A glutamate on a helix, beside a proline and a valine, places a negative charge next to a nonpolar patch on the target, a rhodanese-like domain-containing protein from Runella. The binder is a nanobody, numbered sequentially along its chain. All structures and binding effects here are computed, not measured.

Target: MKNSLFLLGFIFGLGACSSGQKAQTIDAKTFQNLIDTLPDEVVVDVRTGPELVGGVIPQAIHMDYNGPDFEKQIAKLDKNKPVLVYCATGGRSASAGELLLEKGFKKVYNLDGGLNGWRAAGYSTAIVAQ

Starting nanobody: DVQLVESGGGLVQAGGSLRLSCAASGFTFSSSPMYWGRQAPGKGREWVSGIAKDGSITAYASSVKGRFTISRDNAKNTLYLQMNNLKPEDTALYYCVKEADYDDGYFPDDDDFYYWGQGTQVTVSS

Folding the sequences together gives this model.
């Protein structure tokens, strides 16, 4: 008998004790499916400007999470539309997703493994001039 | 093995210029975007500039835009950073940076996903 059920219980219990909600972390397949099926979603790359030269997820807009204007930028977004966030490996975008939920966004999704996981799963990126 | 060897740092007076070089080996340089990063004393690492694999697209941190120019020579496997109008706040250890190839495995954070060279020291005196 494997003990994997006991480990799942710890994951679910932590979210109820915090003041914030966590963005739903999803894999690249699900992230792509949401891009394909949602009519009004916003895909947000939260990396720094220099990082973008290597490529972005198609349709992504750029809002540097560590930049001074991040909160001002997200305030312009429609809080009722789904927001799909990613960064290089998923850490910055998990934090960005938490902030988005705090600001009243209804549906926020974080890409597990970021752009690294996206490419490892075989999905393409686009080159965007700065 | 990925190797990134920076050179060209030194001591320079404010307003001066330096050109950094990065000799790259152990991967297909012409297929990889490349970056410069830096770390000032007592501060975290900072992205400075990036360049697409064919050199057609460049990007800069706002603090250096208009003063620094990134370039690459794919025939020589060399990345460059031309730094003009240097300021004391540009004092830092400067690193050549490469993303891991996506078939190298899953990397849980940025420190594992990016290869950083050994760095070259730039010191700008006032």

Initially, binder Y35 and W47 lie against target P50 and E51, while CDR2 reaches target V53 and I127. In CDR3, E99 and D110 form salt bridges with target R119 and R92, respectively.

## Step 1: positions 35 and 107

Modelling Y35→K/F107→P suggests far poorer binding, and the mutations are dropped. Y35 in CDR1 rests on target P50, E51 and V53, while F107 in CDR3 grazes target T89 and N116. The variant cannot be placed reliably. Lysine gives up a broad ring and proline constrains the backbone, so either could be responsible.

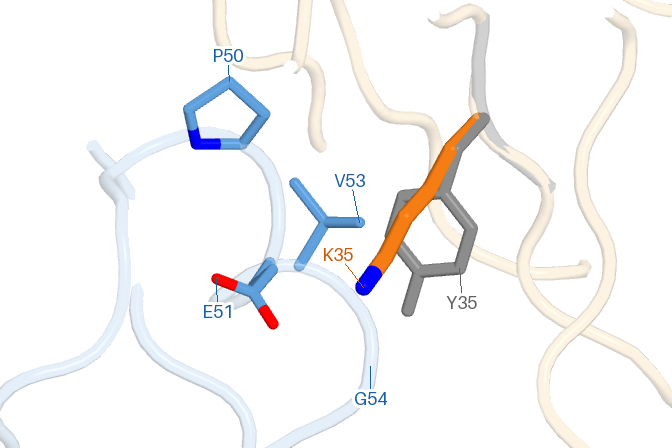
Y35→K overlaid on the earlier pose near target P50, E51 and V53, with the old side chain gray, the new one orange and target residues blue. Here and below, any dashes link polar atoms that lie close in one sampled model; the discussion ignores those that don't recur across predictions.

## Step 2: positions 50 and 107

The predicted effect of G50→R/F107→L is to reduce binding sharply, so the starting design stays. G50 in CDR2 just reaches target P50 and V53, and arginine may be too bulky there. With no dependable pose and F107 also replaced, the cause is unresolved.

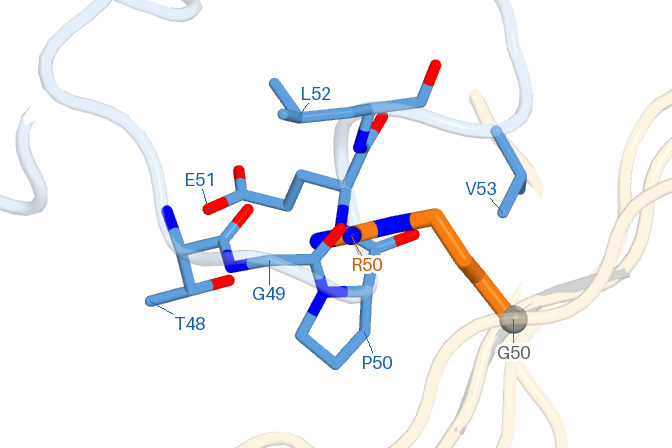
G50→R overlaid on the earlier pose near target P50, E51 and V53.

## Step 3: positions 57 and 113

The I57→L/F113→Y variant is predicted to perform better than the running best and replaces it. In CDR2, L57 keeps target V53 but loses target I127 and A129, and binder A59 leaves target Q130. In CDR3, Y113 covers target A88, T89 and N116 as phenylalanine did. Its hydroxyl may suit these partly polar neighbours, but the contacts do not explain the gain.

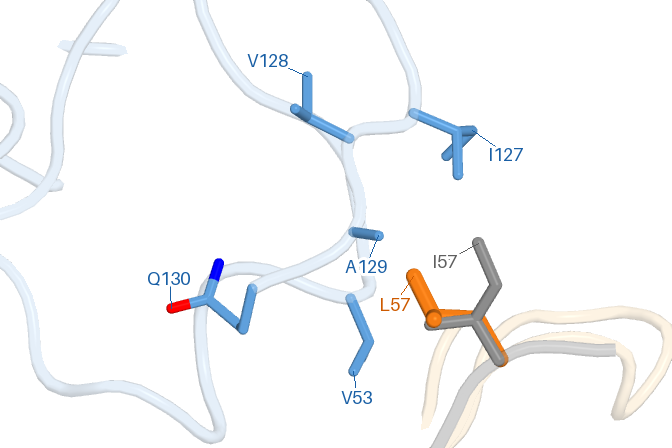
I57→L beside target V53, I127 and A129.

## Step 4: positions 105 and 113

G105→S/Y113→F underperforms the running best in the prediction and is discarded. Serine loses the light contact of G105 with target N116, which binder Y102 now touches, and F113 keeps the same partners as tyrosine. Either the missing hydroxyl or a less flexible CDR3 could account for the decline.

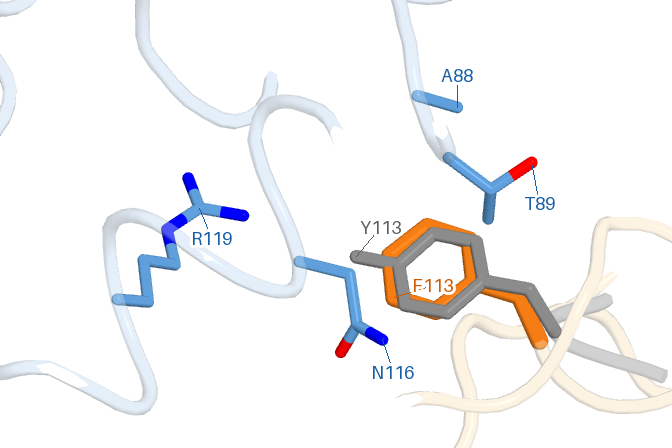
Y113→F beside target A88, T89 and N116.

## Step 5: position 102

Y102→A is computed to stabilize binding and is carried forward. This CDR3 position touches target R119 with either side chain. The ring therefore seems dispensable, although the contacts do not show why removing it helps.

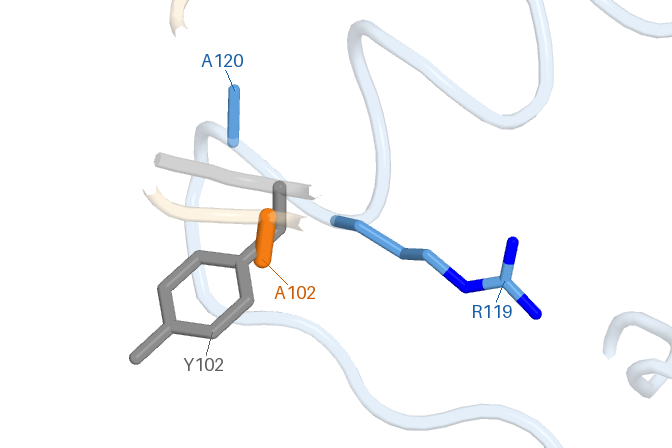
Y102→A near target R119 and A120.

## Step 6: position 114

Modelling Y114→L suggests much weaker binding, and tyrosine stays. In CDR3, Y114 hydrogen-bonds to target E51 and lies against it and target A88, whereas leucine makes no lasting contact. Binder W47 gains a hydrogen bond to target E51, but binder D110 loses its backbone bond to target T89 and its salt bridge to target R92. The tyrosine may thus help position the surrounding loop.

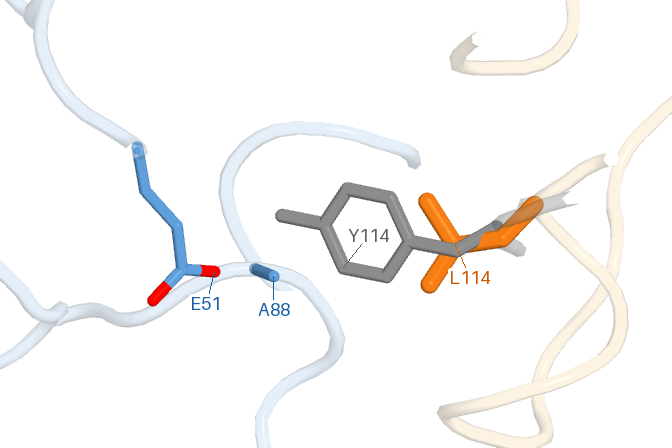
Y114→L near target E51 and A88.

## Step 7: positions 35 and 106

Y35→H/Y106→F is expected to reduce binding greatly and is not kept. H35 hydrogen-bonds to the backbone of target P50 but gives up tyrosine's packing on target P50, E51 and V53. In CDR3, F106 keeps target G113 and adds target G117. The lost packing is the likelier cause, though neither mutation is tested alone.

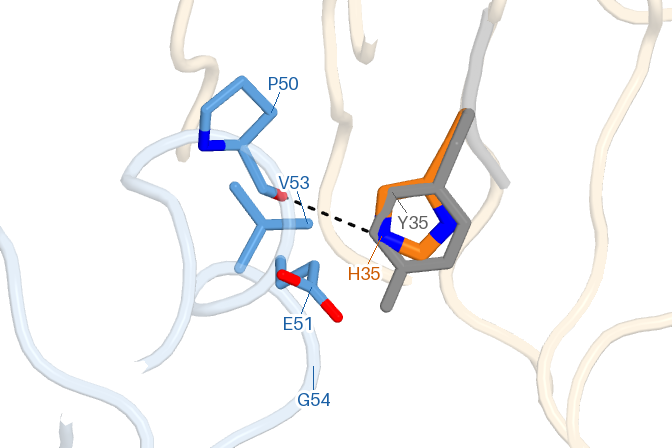
Y35→H beside target P50, E51 and V53.

## Step 8: positions 107 and 113

The F107→T/Y113→W variant performs far worse in the model than the running best, which stands. Beforehand, the F107 backbone hydrogen-bonds to target N116, and Y113 covers target A88, T89 and N116. Afterwards, no reliable pose emerges. Tryptophan may be too large, or threonine may reshape the loop.

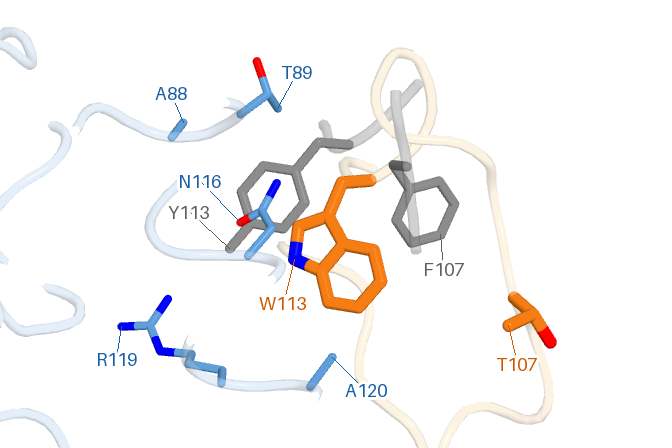
F107→T/Y113→W near target A88, T89 and N116.

## Step 9: positions 53 and 108

K53→Y/P108→Q is predicted to outperform the running best, and both mutations are adopted. In CDR2, K53 has no persistent partner, but tyrosine settles against target I127, a suitably nonpolar surface for a ring. Binder L57 exchanges target V128 for I127 and A129, and binder Y106 gains target G117. Position 108 in CDR3 only brushes target T89 before and after, so the contacts point to Y53 without isolating it.

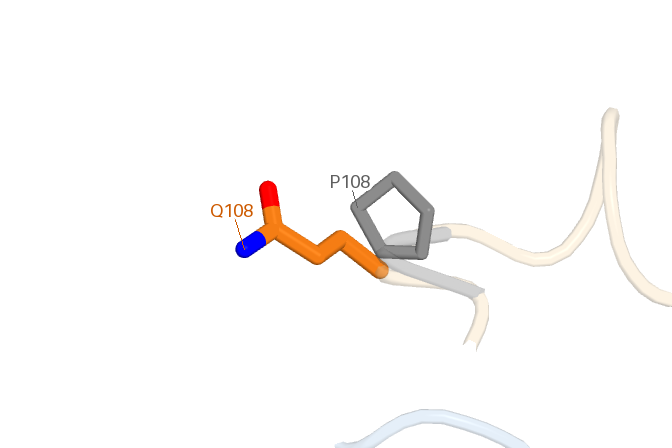
P108→Q, with no target residue near enough to draw.

## Step 10: positions 57 and 99

L57→T/E99→Y is computed to be strongly destabilizing for binding and is rejected. Threonine offers less nonpolar surface to target V53, I127 and A129, and tyrosine cannot reproduce the E99 salt bridge to target R119. The variant's placement is uncertain, and either loss could matter.

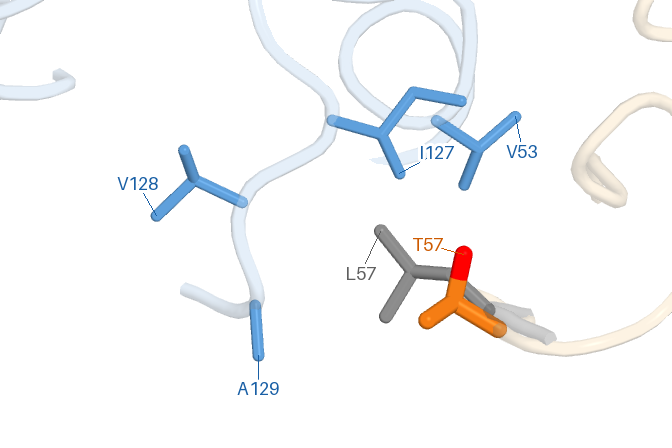
L57→T overlaid on the earlier pose near target V53, I127 and A129.

## Step 11: position 57

Modelling L57→Y suggests poorer binding, so leucine remains. Tyrosine keeps target V53 and A129 and reaches target V128 and Q130, but leaves target I127. Binder Y106 also gains a hydrogen bond to the backbone of target G113. A compact aliphatic side chain apparently fits this patch better than a longer ring.

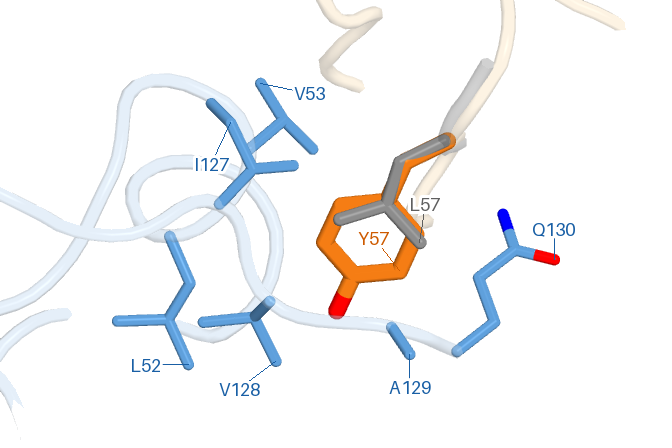
L57→Y among target V53, I127, V128, A129 and Q130.

## Step 12: position 114

The predicted effect of Y114→F is to reduce binding, and it is set aside. Phenylalanine still rests on target A88 but loses both the hydrogen bond and the packing with target E51. Only the hydroxyl differs, which implies that its bond to the carboxylate contributes.

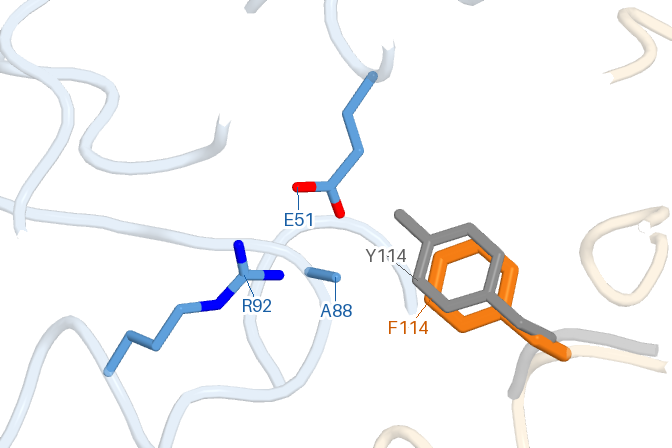
Y114→F near target E51, A88 and R92.

## Step 13: positions 106 and 114

The Y106→E/Y114→R variant is expected to perform far worse than the running best and is dropped. E106 still touches target G117. R114 forms a salt bridge with target E51, but loses target A88 and approaches the positive target R92, while binder F107 loses its backbone bond to target N116. Repulsion may offset the new bridge, although E106 could share the blame.

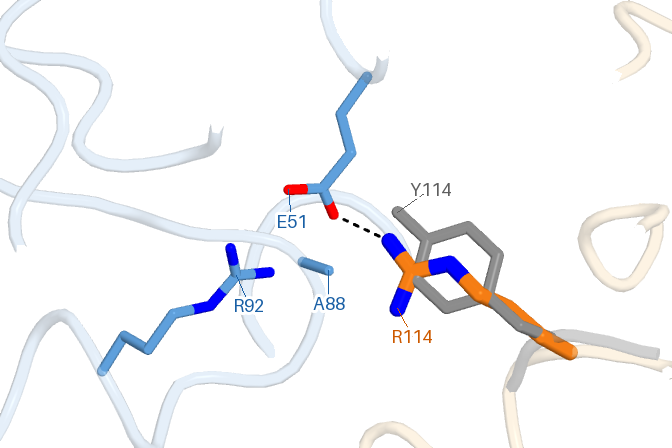
Y114→R near target E51, A88 and R92.

## Step 14: positions 107 and 108

F107→Y/Q108→S roughly matches the running best in the prediction and is not adopted. Y107 preserves the backbone bond to target N116 and adds packing there, while S108, like glutamine, skims target T89. Binder Y106 gains a hydrogen bond to the backbone of target G113. These extra contacts bring no evident benefit.

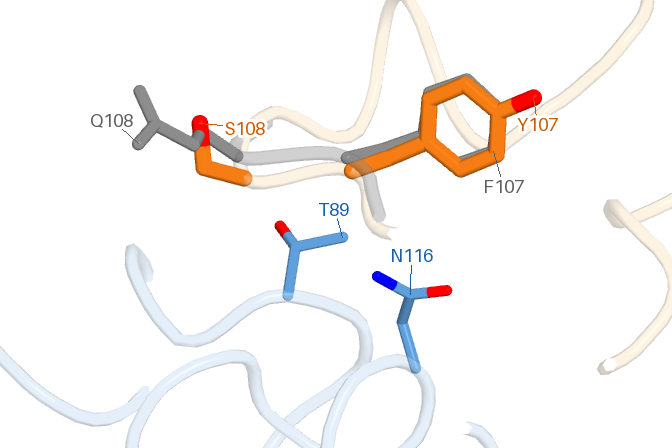
F107→Y/Q108→S near target T89 and N116.

## Step 15: position 58

T58→V is computed to be about neutral for binding, and threonine stays. Both similarly shaped side chains sit at the edge of the interface in CDR2, scarcely meeting target V53, so the hydroxyl probably matters little.

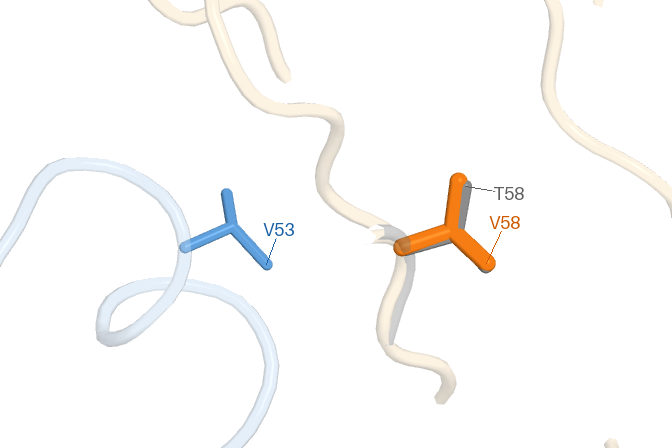
T58→V near target V53.

## Step 16: positions 100 and 108

Modelling A100→G/Q108→P suggests essentially unchanged binding, and the running best stands. Position 100 in CDR3 has no regular target contact either way, and proline loses only a faint touch on target T89. Tolerance of this reversion supports, without proving, Y53 as the source of the gain in step 9.

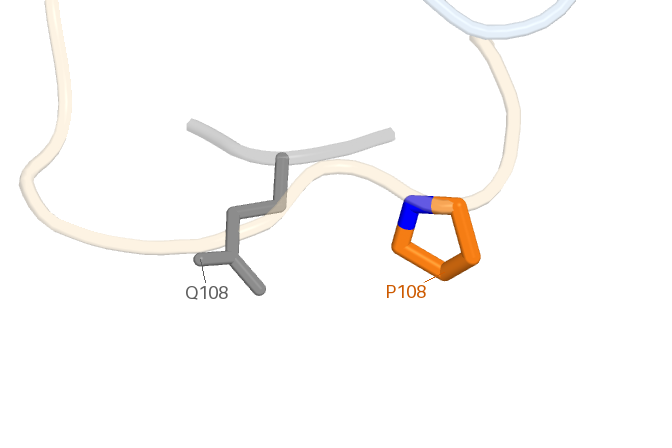
Q108→P with the old binder overlaid on the new pose and no target residue near enough to draw.

## Step 17: position 109

D109→E is expected to leave binding about as it was and is not retained. This CDR3 position keeps its charge and its marginal contact with target T89, so the added length seems to change little.

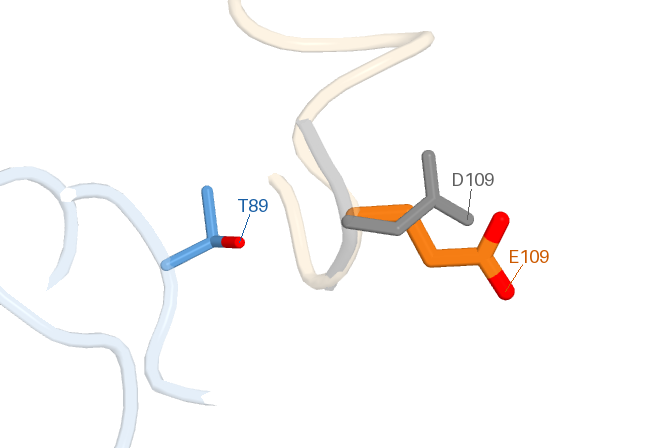
D109→E near target T89.

## Step 18: position 50

The G50→I variant is predicted to perform far worse than the running best and is discarded. Glycine sits just off target P50 and V53, and with isoleucine no trustworthy pose is found. This single mutation suggests there is little room for a side chain, consistent with the arginine in step 2.

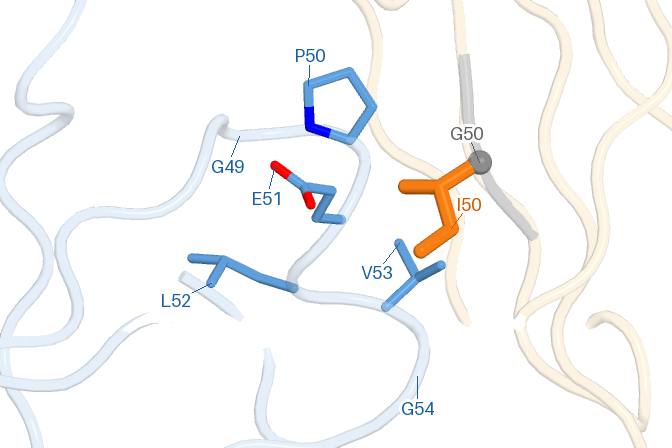
G50→I overlaid on the earlier pose near target P50, E51 and V53.

## Final design and target preferences

The best design overall comes from step 9 and carries K53→Y/I57→L/Y102→A/P108→Q/F113→Y. It is predicted to bind far better than the start, with a confidently modelled interface.

Final nanobody: DVQLVESGGGLVQAGGSLRLSCAASGFTFSSSPMYWGRQAPGKGREWVSGIAYDGSLTAYASSVKGRFTISRDNAKNTLYLQMNNLKPEDTALYYCVKEADADDGYFQDDDDYYYWGQGTQVTVSS

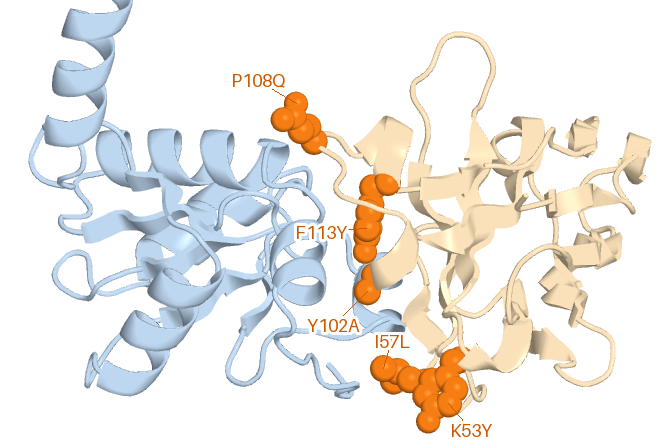
The final complex, with the target pale blue, the binder pale orange and side chains that differ from the start as orange spheres.

The predictions favor close nonpolar packing on target P50, V53 and I127, supplied by binder Y35, W47, Y53 and L57, with glycine left at binder position 50. For target E51 they favor the ring and hydroxyl of binder Y114. The best design also pairs the acidic E99 and D110 with target R119 and R92, and lays Y113 across target A88, T89 and N116, though these contributions are not tested singly.

Elsewhere on the binder, alanine is preferred to tyrosine at 102, while 58, 100, 108 and 109 tolerate the changes tried. The predictions argue against bulk at 50, tyrosine at 57 and any of the tested replacements for Y114. Less certainly, because the evidence comes from paired mutations, they discourage replacing Y35 or removing the aromatic ring at 107.